Biochemist: The target is an RNA polymerase sigma factor 70 region 4 type 2 domain-containing protein: MLRLPEGMERVWLMKARGMREVEIADALGISRQAVNKALKDARVKLFEAFFGLAEVFSWEVVRVNAEKGFMVARGKCLDRNVRIYAFYFPGKGIKAFFGGEFPGYVLEHAVEMGITRKPDSDELIKALES

The starting nanobody, numbered sequentially along its chain, is: QVQLQESGGGLEQPGGSLRLSCATSGVIYGIYEMGWYRQAPGKQRELVATFTFGGREKYADFVEGRFTISRDNAKNTVYLQMNGLRPEDTAVYYCHAVISETETFDPYSYWGQGTQVTVSS

A model of the two together, with the target as the first chain:
Amino acid sequence: MLRLPEGMERVWLMKARGMREVEIADALGISRQAVNKALKDARVKLFEAFFGLAEVFSWEVVRVNAEKGFMVARGKCLDRNVRIYAFYFPGKGIKAFFGGEFPGYVLEHAVEMGITRKPDSDELIKALES
Amino acid sequence: QVQLQESGGGLEQPGGSLRLSCATSGVIYGIYEMGWYRQAPGKQRELVATFTFGGREKYADFVEGRFTISRDNAKNTVYLQMNGLRPEDTAVYYCHAVISETETFDPYSYWGQGTQVTVSS
């Protein structure tokens, strides 16, 4: 289980939700350089988490997006390929979902992060696969 | 445009050896994983060996120590030394890499066109 440090996570989330680095710096009362470093460090940590998860489960990585906090991967279940969709949830870490059905809280998360426009599984899959 | 180009496939006898190479071309800001998959007729694509994000080597169980992945970082090239070849190793071998073409945080997977490896029975 990987969680971003609380301060780093806040900067990452503000950026993910559309704030520019200057705006984040002003809102938090810190330098632009500190914001930039937090974002670069968050990227590395999220890559470590997503690629590490894929390595543990022997999934084929298709895509990783550290800005919105998701991974698309391909695995096997009983001799069939399975799509895996994993998301970073602030304060909770990474959760992975198989196939194309998502709980409502995942759909709401995806809309809040700007991954998709509608809380709809088919629309989310289109966005993740693009 | 990032492109992956495989070479080194061919026909070999059981117990023989082949060395596959995969070269990258194009503008590359980062390579996060790079390695080899294979697909035999009528079967699904499967991992053979890869360098993971942390630089560790990962091998499929069926490799059983017979294949070795290596790389030349200066040339952005990965190799697969295949020893002890068996007829069941017959497949198209694909180079795979997860690459960022720009400074963005959104790397994607890329695939070569494949190189045929055939081990006679």

Structural biologist: The structures are modelled, so every effect on binding is a prediction rather than a measurement.

Biochemist: In the binder's CDR3, Y108 rests against target R63 and hydrogen-bonds to it and to the backbone of target S130. Does Y108S gain or lose predicted affinity?

Structural biologist: Neither, so the starting design remains our template. Serine still touches R63 but makes neither hydrogen bond. Elsewhere, binder D106 loses its salt bridge to R63, while binder Q44 and S109 gain hydrogen bonds. These shifts may offset one another.

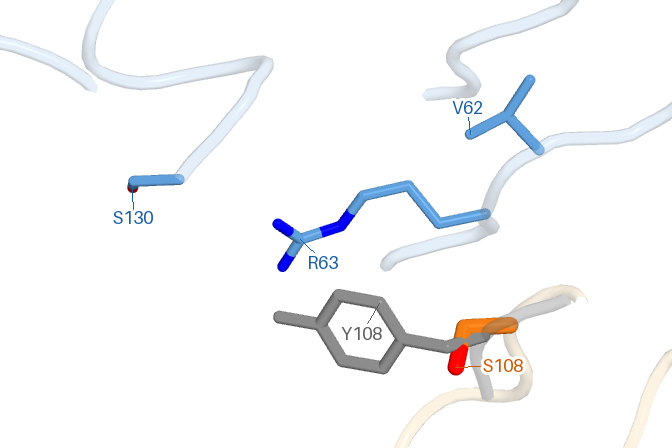
Y108S beside target V62, R63 and S130, with the old side chain gray, the new one orange and target residues blue. The close-ups each come from a single predicted structure, whose polar contacts are dashed; the description keeps to bonds found in a majority of the models.

Biochemist: R56, in CDR2, forms a salt bridge with target E55. Would R56N make the binder better?

Structural biologist: Probably not; it looks worse, and the template stays. The candidate has no reliably modelled position on the target, so I can only infer that a short, neutral asparagine cannot replace arginine's reach and positive charge.

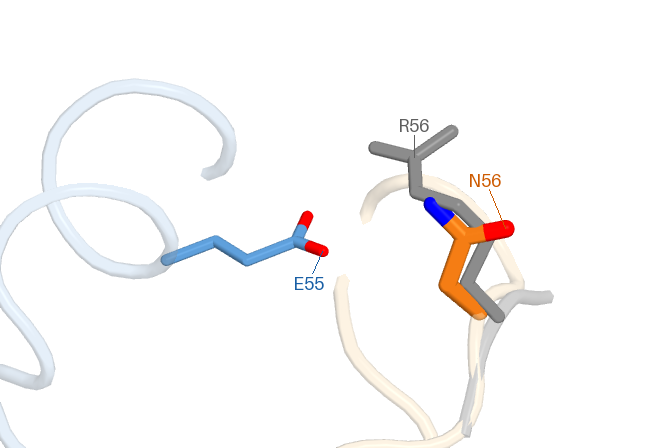
R56N overlaid on the earlier design's pose, next to target E55.

Biochemist: In CDR3, F105 touches target R43, A66 and E67, and S109 touches target V62. Their backbones pair with A66 and V62, respectively. Does combining F105I with S109R reduce affinity?

Structural biologist: Yes, predicted affinity falls, so neither is kept. The placement is too uncertain to give new contacts. Arginine may crowd the paired backbones or be repelled by target R63, but either mutation could be responsible.

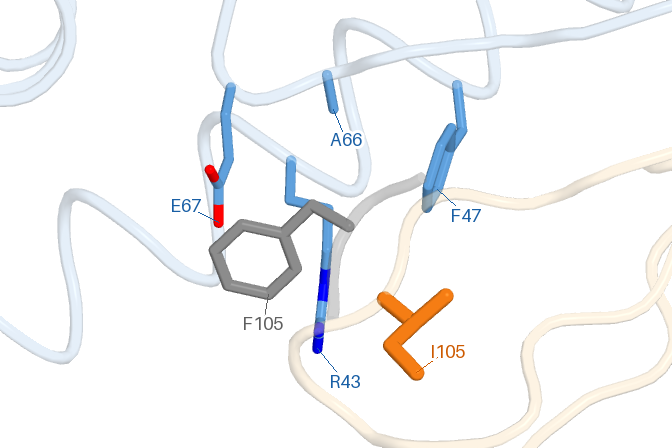
F105I overlaid on the earlier design's pose, with target R43, F47, A66 and E67.

Biochemist: Is F105A alone, removing the ring that lies against target R43, A66 and E67, likely to strengthen binding?

Structural biologist: Yes, the predicted gain is large, and this becomes the template. The backbones of binder A105 and E103 now hydrogen-bond to target R43. Binder D106 also meets target V64, and binder S109 bonds to the backbone of target V61. Removing the bulky ring seems to let the loop settle more favorably.

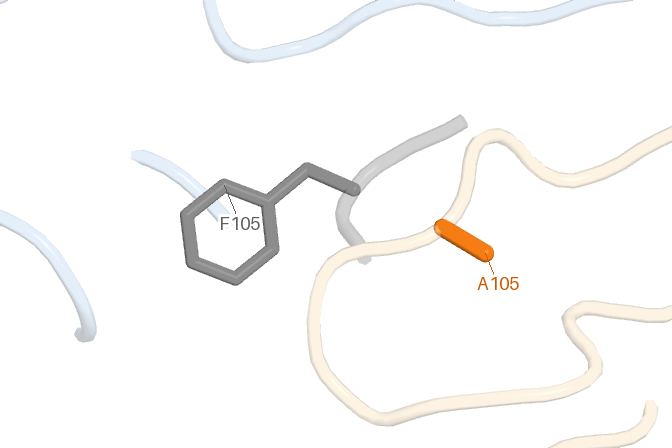
F105A with the old binder overlaid on the new pose and no target residue close enough to draw.

Biochemist: F53, in CDR2, lies against target F47, E48 and F51. E103, in CDR3, has that bond to R43 and a salt bridge with target K40. Does F53L with E103Y gain or lose affinity?

Structural biologist: It is predicted to lose a great deal, and both are dropped. No dependable arrangement emerges. Losing an aromatic contact or a charge pair could each hurt, and this candidate cannot separate them.

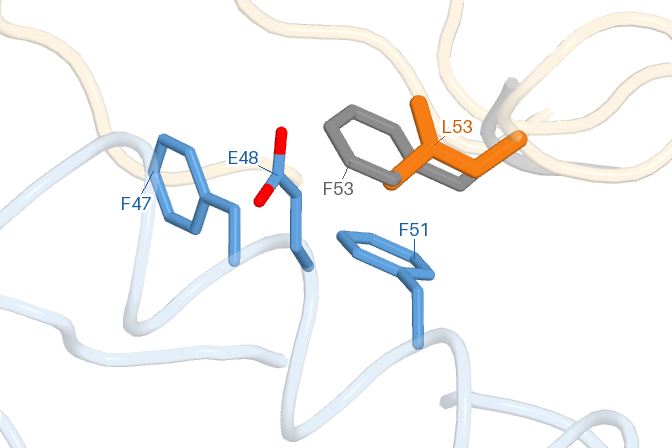
F53L with target F47, E48 and F51.

Biochemist: Binder Y108 still hydrogen-bonds to target R63 and S130. Would Y108D make the binder better?

Structural biologist: Probably not; it looks far worse, so tyrosine stays. D108 forms a salt bridge with R63 while binder D106 loses its own. Y108S lost that bridge without penalty, so the likelier problem is the added negative charge, which may repel D106 or be costly to shield from water.

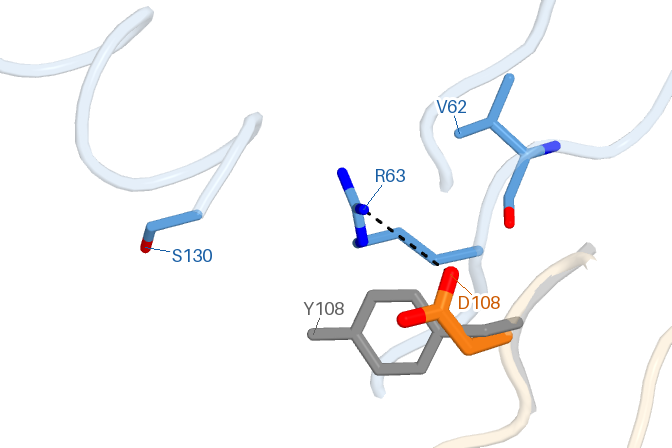
Y108D with target V62, R63 and S130.

Biochemist: Y32, in CDR1, sits against target F47 and F51. Does Y32V reduce affinity?

Structural biologist: Yes, the prediction drops sharply, and the template keeps Y32. There is no trustworthy model of the new contacts. Valine is hydrophobic, but probably too short to cover two phenylalanines on a helix as tyrosine's broad ring does.

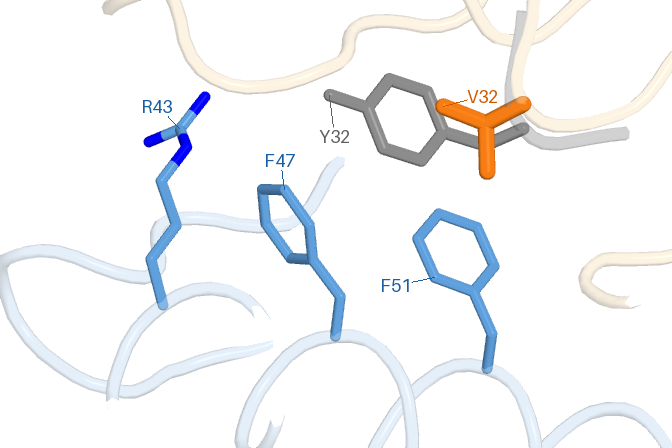
Y32V with target R43, F47 and F51.

Biochemist: Binder F53 contacts target F47, E48 and F51, whereas T104 in CDR3 only grazes target R43. Is F53Y with T104S likely to strengthen binding?

Structural biologist: Yes, likely, and both enter the template. Y53 touches the same residues, and S104 still just brushes R43, so the contacts don't explain the gain. Tyrosine keeps the ring and adds a hydroxyl that might suit the polar edge near E48, but neither mutation can take sole credit.

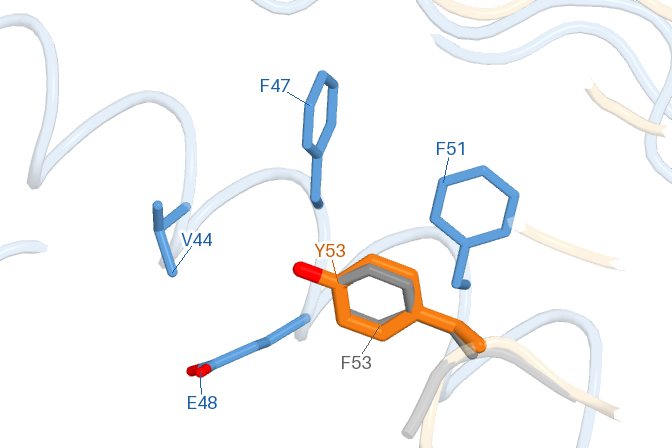
F53Y with target V44, F47, E48 and F51.

Biochemist: With binder Y53 now covering target F47, E48 and F51, does Y53Q gain or lose affinity?

Structural biologist: It loses heavily in the prediction, so Y53 stays. Glutamine retains only the contact with F51. That suggests a polar side chain is no substitute for a flat aromatic surface spanning this patch.

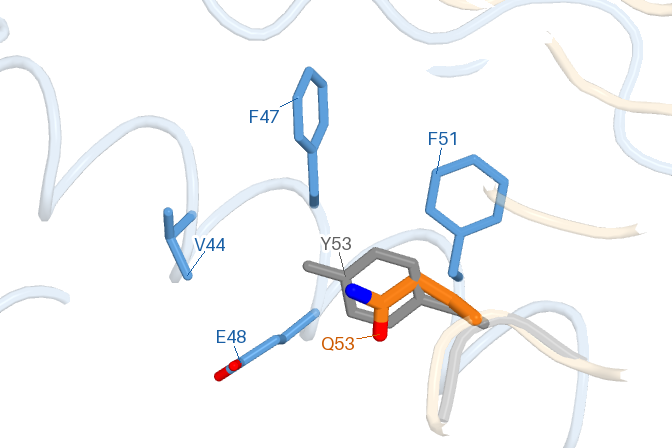
Y53Q with target V44, F47, E48 and F51.

Biochemist: K58, in CDR2, hydrogen-bonds to target S58 and the backbone of target E55. Would K58R make the binder better?

Structural biologist: Probably not; it looks unchanged, and the template keeps lysine. Arginine leans on E55 and S58 without those hydrogen bonds. It preserves the positive charge, and the trade of bonding for packing appears roughly even.

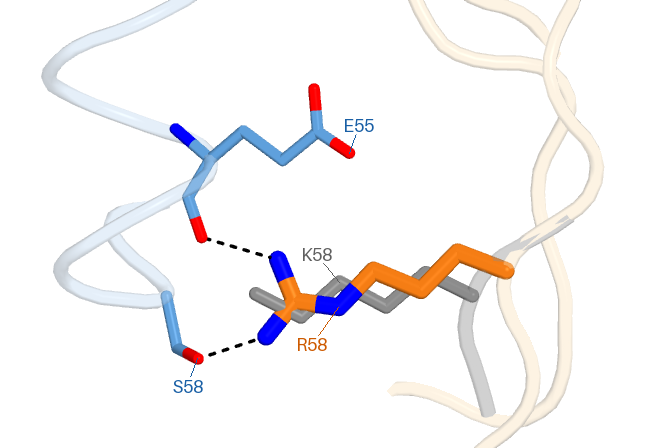
K58R with target E55 and S58.

Biochemist: Back at binder Y53, against target F47, E48 and F51, does Y53K reduce affinity?

Structural biologist: Yes, computed affinity falls steeply, and the template is unchanged. Lysine could in principle pair with E48, but no convincing bound arrangement appears. As with glutamine, the missing ring is the likely cause, and a charge beside two phenylalanines may add to the cost.

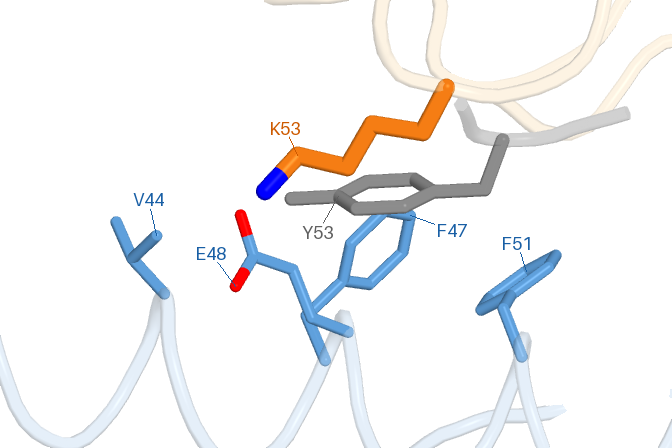
Y53K with target V44, F47, E48 and F51.

Biochemist: P107, in CDR3, touches target F47, F51 and V64, and pairs its backbone with V64. Is P107A likely to strengthen binding?

Structural biologist: Yes, likely, and it joins the template. Alanine keeps the F47 contact and the backbone bond. Binder A105 now nestles against target R43 and F47 and pairs with the backbone of target A66, although the loop's backbone bonds to R43 disappear. Releasing proline's constraint may let CDR3 align better along the target's strand.

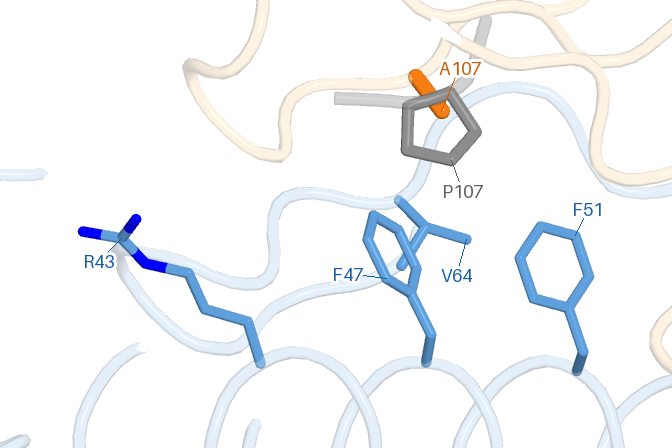
P107A with target R43, F47, F51 and V64.

Biochemist: T52, in CDR2, rests on target E55. Does T52L gain or lose affinity?

Structural biologist: It gains predicted affinity and is carried forward. Leucine touches the same residue, so no new partner accounts for this. Its larger nonpolar side chain may cover the hydrocarbon part of the glutamate better.

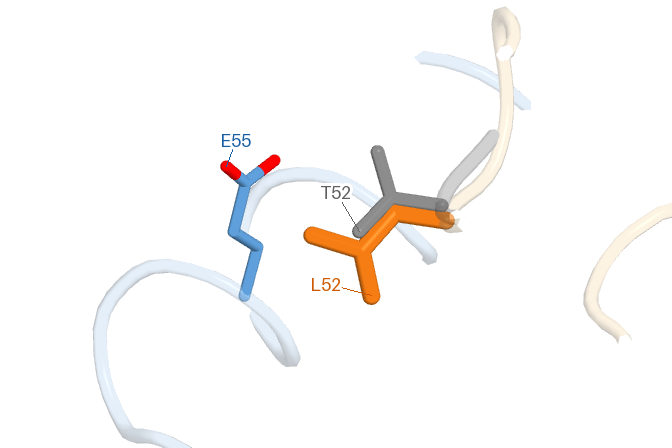
T52L with target E55.

Biochemist: Binder Y108 now lies against target R63 and S130 and hydrogen-bonds to both. Would Y108P make the binder better?

Structural biologist: Probably not; it looks about the same, so the template stands. Proline only skims target V62 and R63. Binder H96 gains a hydrogen bond to the backbone of target V61, while binder D106 loses one to target N65. Together with the serine result, this suggests tyrosine contributes less than its contacts imply.

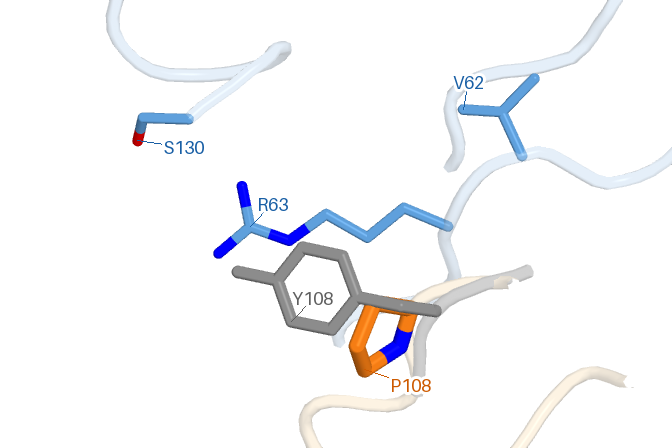
Y108P with target V62, R63 and S130.

Biochemist: In CDR3, D106 forms a salt bridge with target R63 and a hydrogen bond with target N65, while S109 pairs with the backbone of target V62. Does D106N with S109W reduce affinity?

Structural biologist: Yes, by a large predicted margin, and neither is kept. N106 hydrogen-bonds to R63 without the charge pairing. W109 keeps the backbone bond and spreads over target E60, V61 and V62, while binder R45 loses its salt bridge to E60. Lost charge pairs or tryptophan's bulk could be responsible, but the effects are entangled.

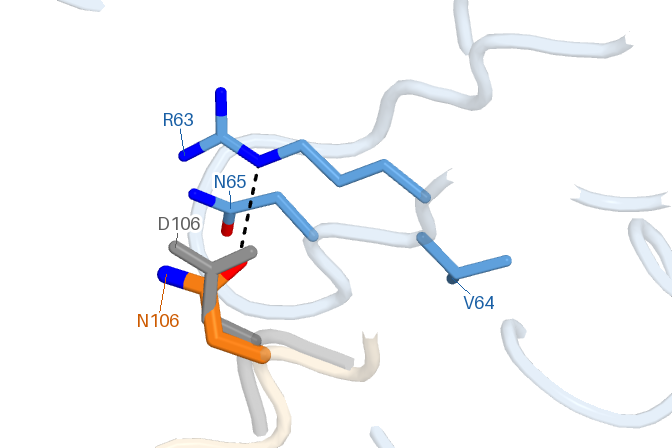
D106N with target R63, V64 and N65.

Biochemist: S104, in CDR3, now makes only glancing contact with target E67. Is S104K likely to strengthen binding?

Structural biologist: No, it is probably neutral, and serine stays. Lysine also hardly reaches E67 and forms no salt bridge. It probably remains in solvent, where a nearby opposite charge offers little.

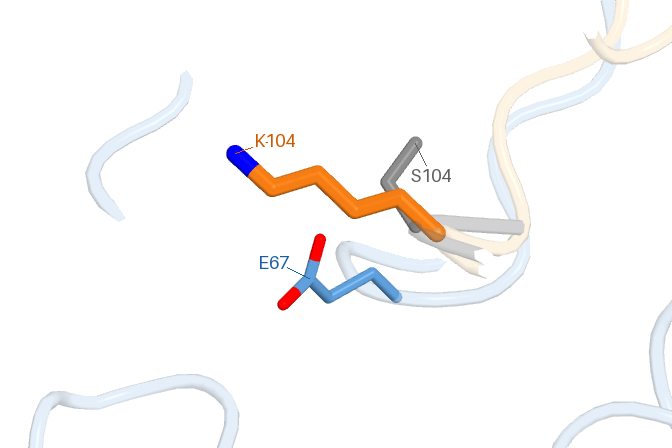
S104K with target E67.

Biochemist: E33, in CDR1, touches target F51, and binder Y53 covers target F47, E48 and F51. Does E33Y with Y53F gain or lose affinity?

Structural biologist: It is expected to lose affinity, so the template holds. Y33 still meets F51, and F53 adds target V44 to the existing contacts, but binder K58 loses its hydrogen bond to target S58. The extra ring might crowd the patch, or the hydroxyl at 53 might matter; the contacts don't settle it.

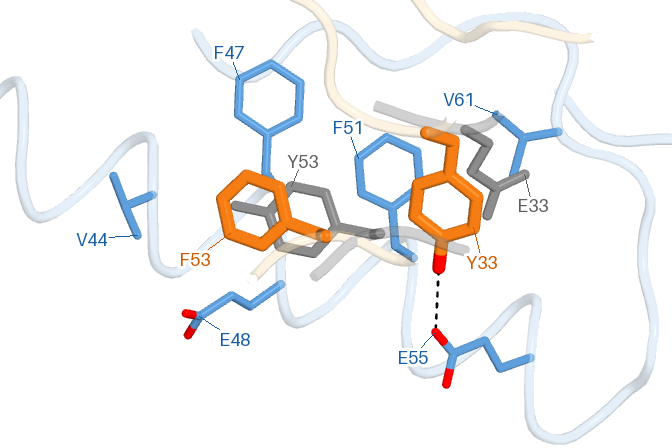
Y53F and E33Y with target V44, F47, E48, F51, E55 and V61.

Biochemist: Which design comes out best overall?

Structural biologist: The one carrying T52L, F53Y, T104S, F105A and P107A. It is predicted to bind far better than the starting nanobody, with a confidently modelled interface. Its sequence is: QVQLQESGGGLEQPGGSLRLSCATSGVIYGIYEMGWYRQAPGKQRELVATFLYGGREKYADFVEGRFTISRDNAKNTVYLQMNGLRPEDTAVYYCHAVISETESADAYSYWGQGTQVTVSS

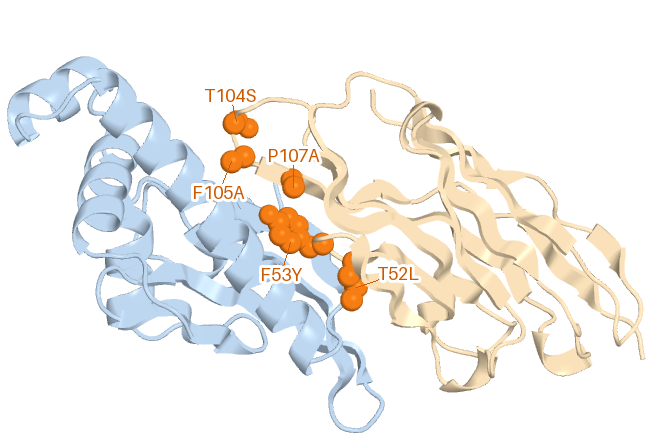
The whole final complex, with the target pale blue, the binder pale orange and side chains that differ from the start as orange spheres.

Biochemist: So what does this target want from a binder?

Structural biologist: The predictions favor aromatic rings at binder positions 32 and 53, covering F47 and F51 on the target's helix. The best design has tyrosine at both. They also favor a CDR3 whose backbone pairs with target V62, V64 and A66, with small alanines at binder positions 105 and 107. Serine is the safer choice at 109, although bulky replacements appear only alongside other mutations.

Around target E55, they favor leucine at binder position 52 and arginine at 56, with lysine or arginine at 58. The best design also keeps salt bridges from binder D106 to target R63 and from framework R45 to target E60, though neither is examined in isolation. Binder positions 104 and 108 look more forgiving.

The changes to avoid, on these predictions, are removing the rings at 32 or 53, neutralizing 56, restoring phenylalanine at 105 and placing aspartate at 108.